The surface that this nanobody covers on a Brevundimonas phage tail assembly protein is formed by helices and their neighbouring loops, with a short strand alongside. Part of it is largely nonpolar, and part is rich in acidic side chains.

The target sequence is: MTDAAPAPETDTAAVAQADTPSARKDRPTHDAGGRPIRWVDLDNPIVRGGKEIYEIYLRKPLGGALRGTNLNDLYKMDVNACSVVVPRISEPKIPQDEFLAMEPEDIASICGEVTGFLLTKQQKESAGLES

The starting nanobody is: EVQLVESGGGLVQPGGSLRLSCAASGFTSSIFTSGWFRQAPGQEREFVALIFGVFGYTDYSDSAKGRFTISRDNAKNTVYLQMNSLKPEDTGVYFCAASGSFTGSLRRERYDYWGQGTQVTVSS

In silico complex, binder last:
Amino acid sequence: MTDAAPAPETDTAAVAQADTPSARKDRPTHDAGGRPIRWVDLDNPIVRGGKEIYEIYLRKPLGGALRGTNLNDLYKMDVNACSVVVPRISEPKIPQDEFLAMEPEDIASICGEVTGFLLTKQQKESAGLES
Amino acid sequence: EVQLVESGGGLVQPGGSLRLSCAASGFTSSIFTSGWFRQAPGQEREFVALIFGVFGYTDYSDSAKGRFTISRDNAKNTVYLQMNSLKPEDTGVYFCAASGSFTGSLRRERYDYWGQGTQVTVSS
Repeated sequence: MTDAAPAPETDTAAVAQADTPSARKDRPTHDAGGRPIRWVDLDNPIVRGGKEIYEIYLRKPLGGALRGTNLNDLYKMDVNACSVVVPRISEPKIPQDEFLAMEPEDIASICGEVTGFLLTKQQKESAGLES
Repeated sequence: EVQLVESGGGLVQPGGSLRLSCAASGFTSSIFTSGWFRQAPGQEREFVALIFGVFGYTDYSDSAKGRFTISRDNAKNTVYLQMNSLKPEDTGVYFCAASGSFTGSLRRERYDYWGQGTQVTVSS
């Protein structure tokens, strides 16, 4: 019974399971549809169905997810701009009012990872302390 | 793979200043957040300051705000902590830390790489 499992496209769980090793605890780098994702570890949990959730992920935003804001504000980690985008790309979904009520450290982590989708290769190298 | 080496610690009188340095080497292109933590004897290691992102987003503990400044020099792969108006309660070992993620977290568990620490003693 050595039927090899297909690519990670096989399941519809709320979080797509990994078939790609991640340097960070074997978490997937793409959702079931193949869209890049970024994980965020929360210091303060969100609550869903009575359960505390300490990790979420963000899907790479496409143009439609950016409506009502602009790339410059997102790039600069503007909290209001992030609050428009985060509900559209977070899993589990974090509504705008809930996001704005989160602790500042969790807001900063989420906004930071949003910028990770926007950085060019050159900017990532500069952020890694290399010029 | 990433190595962090702190320097600049020492003995200083209350009200004095010190500048700590953290030189990074190895695969530094994977570092997105840098921070400083400190540990007094008998205490848990506590957050002092962080810096991340291209524009240098920063955050500080309540005890550091207004007195300490984190900065970095990307050309030298070095992060600094300028400590002014030092108080005896600032005494401890100061550790440089780094993460492969963008993190605003104050928790040491979010940081993947650590230096060996440099002693700061504030005493008359």

At the start, the binder's CDR2 loop lies against target Tyr75, Met77, Ala108 and Leu119, while CDR3 reaches from the target helix around Gly112 to Asp41 and Asp43. Each trial makes one or more substitutions in the binder and is compared with the best design so far. All the structures and binding effects here come from computation, not from experiment.

What does Ser101→Arg do in CDR3? By the model, the variant is about as likely to bind as the start. Serine only grazes target Glu113, whereas arginine, in a shifted pose, forms a salt bridge with target Asp41. It also approaches the positive target Arg27, which may cancel the gain. The starting design stays.

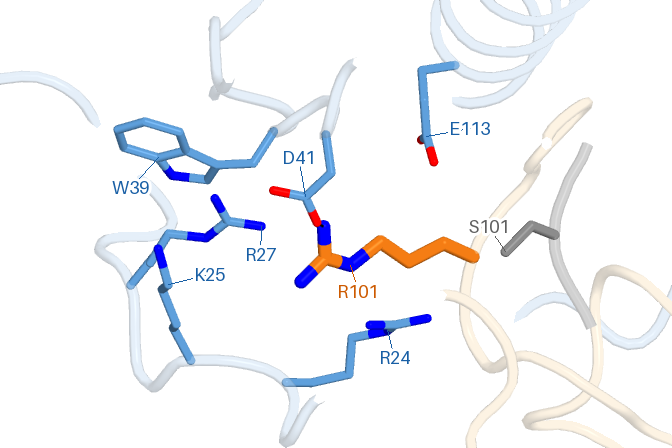
Ser101→Arg is shown with the old side chain gray, the new one orange and target residues, including Arg27, Asp41 and Glu113, blue. Here and below, any dashes link polar atoms that lie close in one sampled model; the text counts only contacts that most of the models share.

How do Ser101→Asn and Arg110→Gln fare together in CDR3? The model finds binding far less likely, and both are dropped. Arg110 had rested on target Asp41, hydrogen-bonded to the Leu42 backbone and paired with Asp43. The variant cannot be placed reliably. Losing the positive charge is a plausible cause, but the substitutions are not separated.

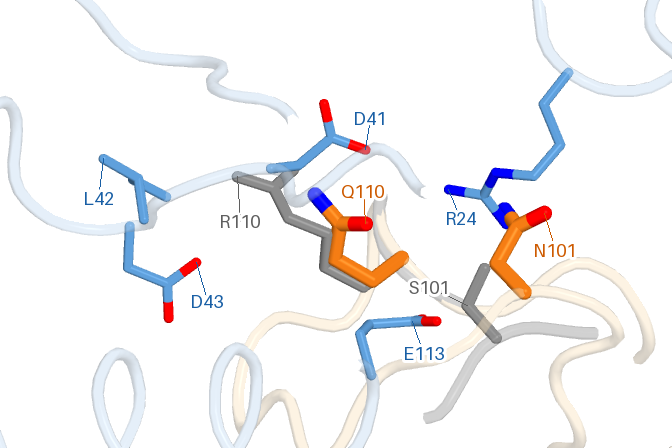
Ser101→Asn and Arg110→Gln are laid onto the earlier pose beside target Asp41, Leu42, Asp43 and Glu113.

What follows from Tyr57→Val in CDR2? This design is far less likely to bind, by the model, and is set aside. The tyrosine lies against target Met77 and Ala108, and short, branched valine probably cannot cover that patch, though there is no dependable pose to check.

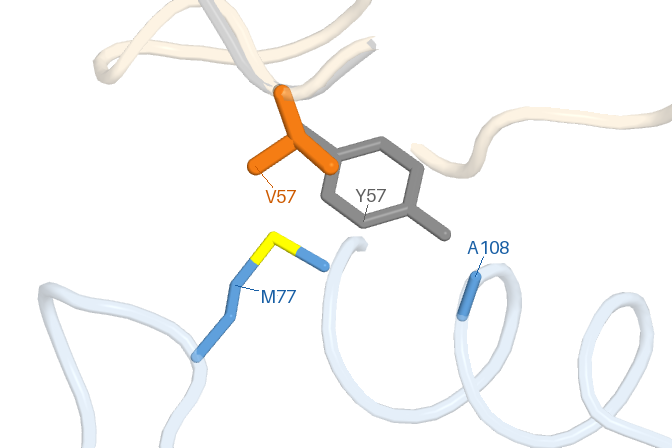
Tyr57→Val is overlaid on the earlier pose with target Met77 and Ala108.

And Tyr57→Asp, at the same position? Predicted binding is again far less likely, with no clear placement on the target. Aspartate brings a charge to nonpolar target Met77 and Ala108, but since valine also loses, the missing ring is the simpler explanation. Tyr57 stays.

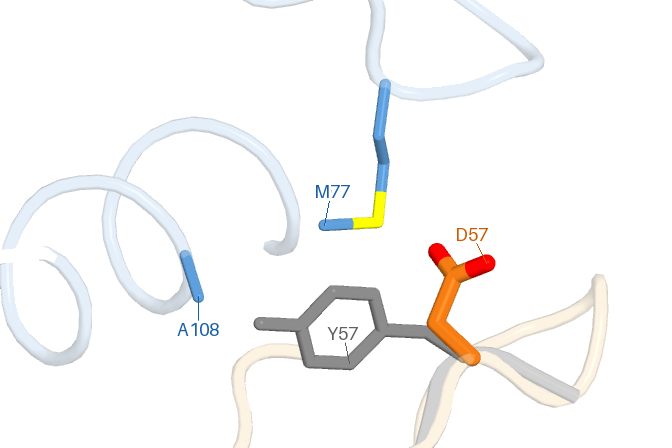
Tyr57→Asp is laid onto the earlier pose next to target Met77 and Ala108.

What happens with Thr103→Leu in CDR3? The model makes binding far less likely, so threonine remains. It only brushes target Ser109, and the leucine variant has no trustworthy pose. The contacts do not explain so large a loss, although room may be limited here.

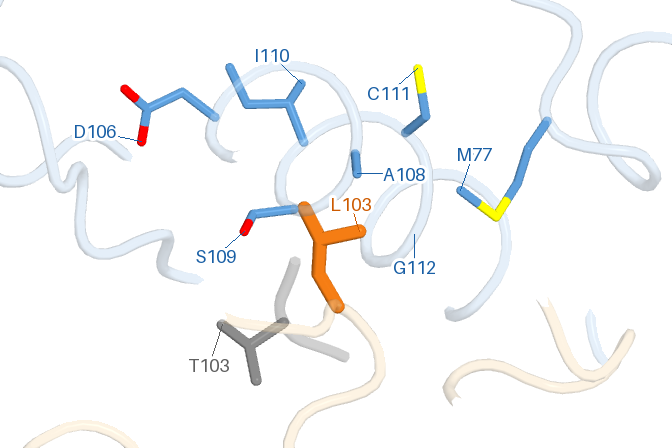
Thr103→Leu is overlaid on the earlier pose near target Ala108, Ser109 and Gly112.

What does Phe55→Asn bring to CDR2? The variant is far more likely to bind, by the model, and becomes the best design so far. Phenylalanine simply leans on target Tyr75. Asparagine touches both Tyr75 and Met77 and hydrogen-bonds to the Tyr75 backbone, and as the pose shifts, the backbone of binder Val54 also bonds to Tyr75. An amide can satisfy exposed backbone groups as a phenyl ring cannot, which may explain the gain.

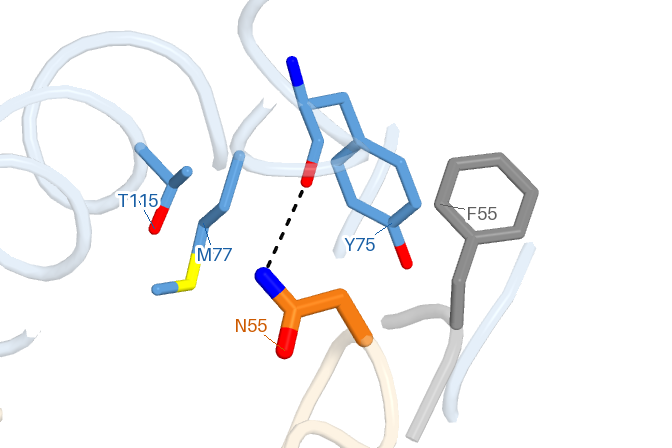
Phe55→Asn appears with target Tyr75, Met77 and Thr115.

How does Phe52→Ile in CDR2 combine with Phe102→Tyr in CDR3? Binding becomes far less likely in the model, and neither is kept. Ile52 holds target Met77 but loses Gly112, while Tyr102 keeps the old helix contacts but loses target Leu119. The pose moves, and binder Val54 and Asn55 give up their hydrogen bonds to Tyr75. Either substitution could be responsible.

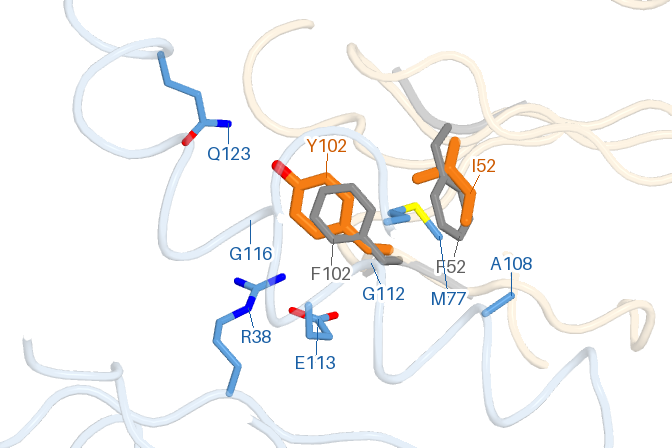
Phe52→Ile and Phe102→Tyr appear near target Met77, Gly112 and Glu113, with the old binder laid onto the new pose.

What comes of Gly53→Ser in CDR2? By the model, this design is more likely to bind, and it is carried forward. Glycine has no lasting contact, and serine merely skims target Ala127 and Leu129. In the shifted pose, however, binder Ser29 meets Leu129 and hydrogen-bonds to target Glu130, although binder Val54 loses its bond to Tyr75. The benefit may be indirect, with the less flexible serine reshaping the loop.

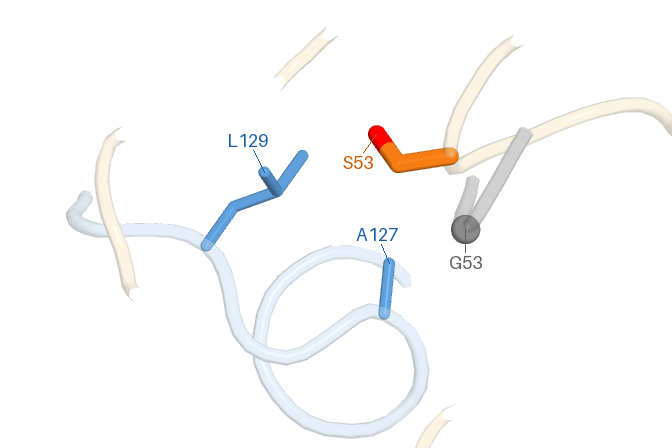
Gly53→Ser is drawn beside target Ala127 and Leu129.

What is the effect of Asn55→Trp in CDR2? The model rates binding less likely, so Asn55 stays. Tryptophan keeps a hydrogen bond to the target Tyr75 backbone but trades asparagine's other contacts there for a broad patch including target Lys76, Met77 and Leu119. The pose shifts, and binder Ser29 loses its bonds to Glu130. Extra local packing seems to come at a cost elsewhere.

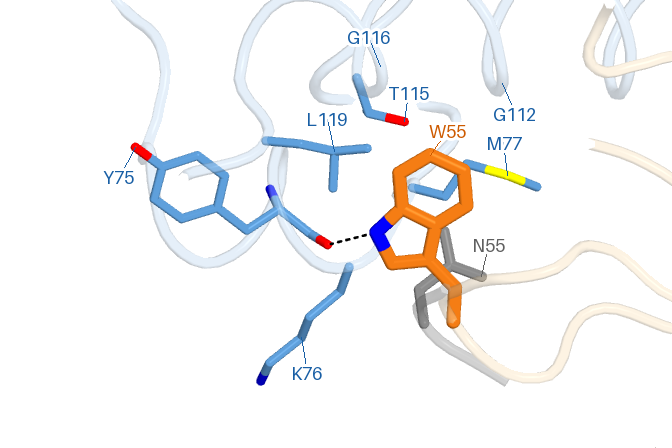
Asn55→Trp is shown among target Tyr75, Lys76, Met77 and Leu119.

How does Phe102→Lys fare in CDR3? It leaves the nanobody far less likely to bind, by the model, and is discarded. Phenylalanine covers target Gly112, Glu113 and Gly116, with a backbone hydrogen bond to Glu113, while the lysine variant finds no convincing pose. Glycines leave a flat helix face that probably suits a ring better than a flexible, charged chain.

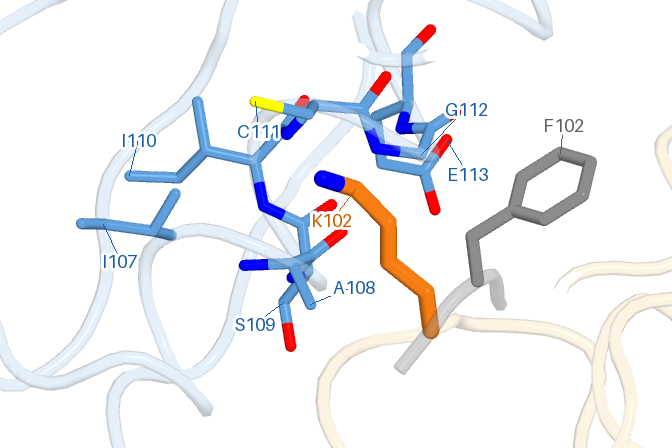
Phe102→Lys is laid onto the earlier pose by target Ser109, Gly112 and Glu113.

What about Ser53→His in CDR2 with Thr103→Ser in CDR3? Modelled binding is far less likely, and the pair is dropped. His53 loses serine's light touch on target Ala127 and Leu129, while Ser103 grazes target Ser109 as threonine did. The shifted binder gains packing on Ala108 and Tyr75, but its Ser29 loses contacts with Leu129 and Glu130, and its Asn55 backbone no longer bonds to Tyr75. Histidine's bulk may displace the loop, though neither substitution is tested alone.

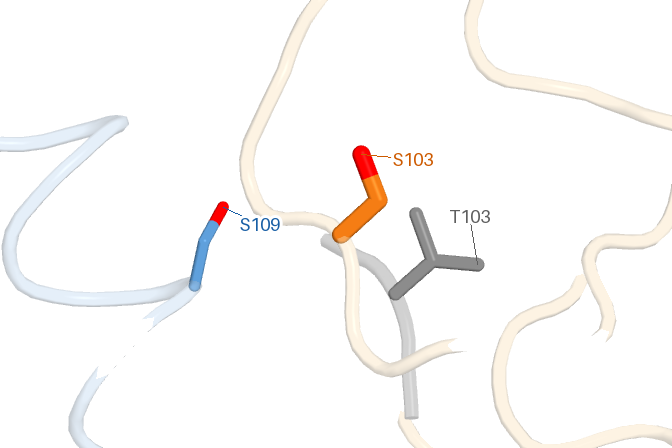
Thr103→Ser is shown next to target Ser109.

What do Ser101→Lys and Leu106→Arg do together in CDR3? The model judges this variant more likely to bind, making it the best design so far. Ser101 had barely reached target Glu113, and Leu106 only brushed target Asp43 and Glu105. Now Lys101 forms a salt bridge with target Asp41 and a hydrogen bond to the Trp39 backbone, while Arg106 pairs with Glu105. Matching these acids appears to outweigh lysine's closeness to target Arg27 and a lost bond from binder Ser29 to Glu130, but the credit belongs to the pair.

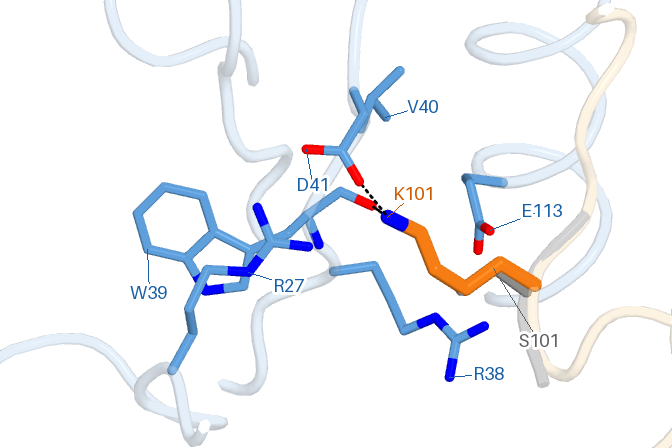
Ser101→Lys is drawn with target Arg27, Trp39, Asp41 and Glu113.

Where does Ser105→Tyr in CDR3 lead? Binding is far less likely, by the model, and serine is retained. Serine hydrogen-bonds to target Asp43, whereas tyrosine spreads across target Asp43, Glu105, Asp106 and Ser109 and adds hydrogen bonds. Despite other gains, binder Arg107 loses its packing and backbone bond at Asp43, and binder Arg110 its bond to Leu42. The ring may crowd these arginines out of place.

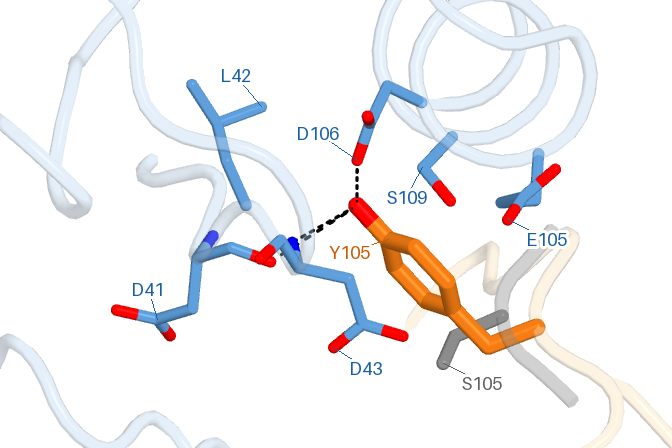
Ser105→Tyr appears among target Asp41, Asp43, Glu105, Asp106 and Ser109.

What does Phe27→Trp do in CDR1? The model finds binding about as likely as before, and Phe27 stays. The pose shifts, but neither ring keeps steady contact with the target, which fits the unchanged outcome.

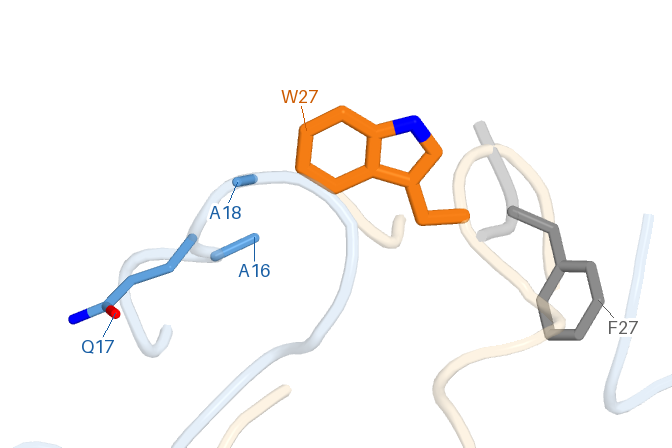
Phe27→Trp is shown with target Ala16, Gln17 and Ala18, the old binder laid onto the new pose.

How do Arg107→Asn and Arg110→Trp work out in CDR3? The design is less likely to bind, by the model, so both arginines remain. Each had formed a salt bridge with target Asp43. Asn107 scarcely reaches it, while Trp110 hydrogen-bonds to it and lies against target Arg24 and Asp41. Neutral contacts apparently do not replace the charge pairing, though each substitution's share is unknown.

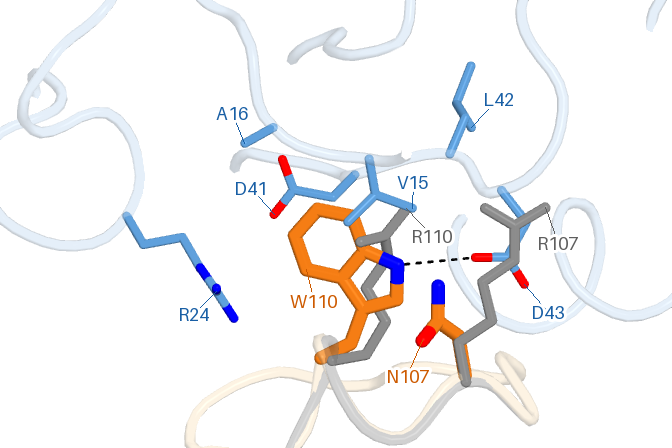
Arg107→Asn and Arg110→Trp appear by target Arg24, Asp41 and Asp43, with the old binder laid onto the new pose.

What results from Phe52→Leu in CDR2? In the model, binding becomes less likely, and phenylalanine is kept. Like isoleucine earlier, leucine touches target Met77 but misses Gly112, suggesting that the ring is needed to span them. As the pose shifts, binder Thr103 gains a hydrogen bond to target Ser109, but the backbone of binder Asn55 loses its bond to Tyr75.

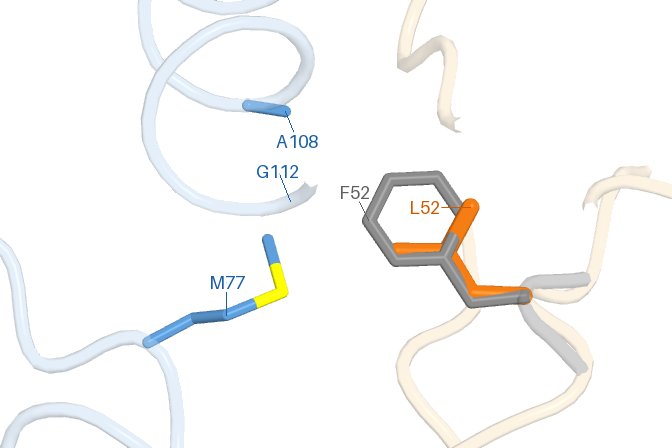
Phe52→Leu is drawn with target Met77, Ala108 and Gly112.

The best design overall carries Gly53→Ser, Phe55→Asn, Ser101→Lys and Leu106→Arg. By the model, it is far more likely to bind than the start, and its interface is predicted with confidence.

Its sequence is: EVQLVESGGGLVQPGGSLRLSCAASGFTSSIFTSGWFRQAPGQEREFVALIFSVNGYTDYSDSAKGRFTISRDNAKNTVYLQMNSLKPEDTGVYFCAASGKFTGSRRRERYDYWGQGTQVTVSS

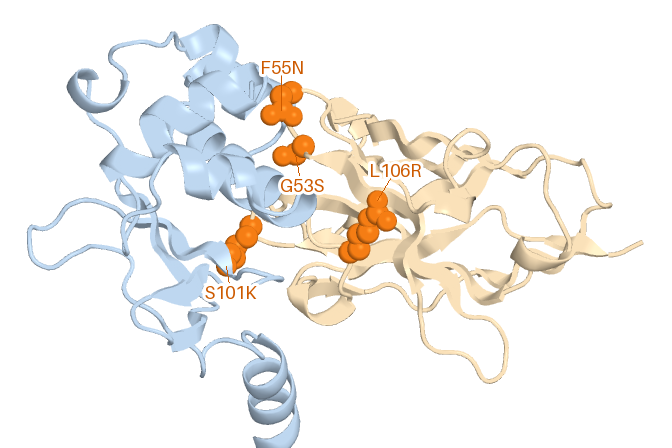
The final complex shows the target in pale blue, the binder in pale orange and the side chains that differ from the start as orange spheres.

Against this target, the predictions favor aromatic rings on the nonpolar surface: binder Phe52 across target Met77 and Gly112, binder Tyr57 on Met77 and Ala108, and binder Phe102 on Gly112 and Glu113. Nearby, they favor a compact amide at binder position 55 to bond with target Tyr75, and serine at 53, which accompanies contact between binder Ser29 and target Leu129 and Glu130. On the acidic surface they favor positive charge, with binder Lys101 facing target Asp41, Arg106 facing Glu105, and Arg107 and Arg110 facing Asp43.

They argue against replacing those rings with aliphatic or charged side chains, neutralizing the arginines at target Asp43, and adding bulk at binder positions 55, 103, 105 and perhaps 53. A larger side chain that touches more of the target can still lower predicted binding when other residues lose their hydrogen bonds.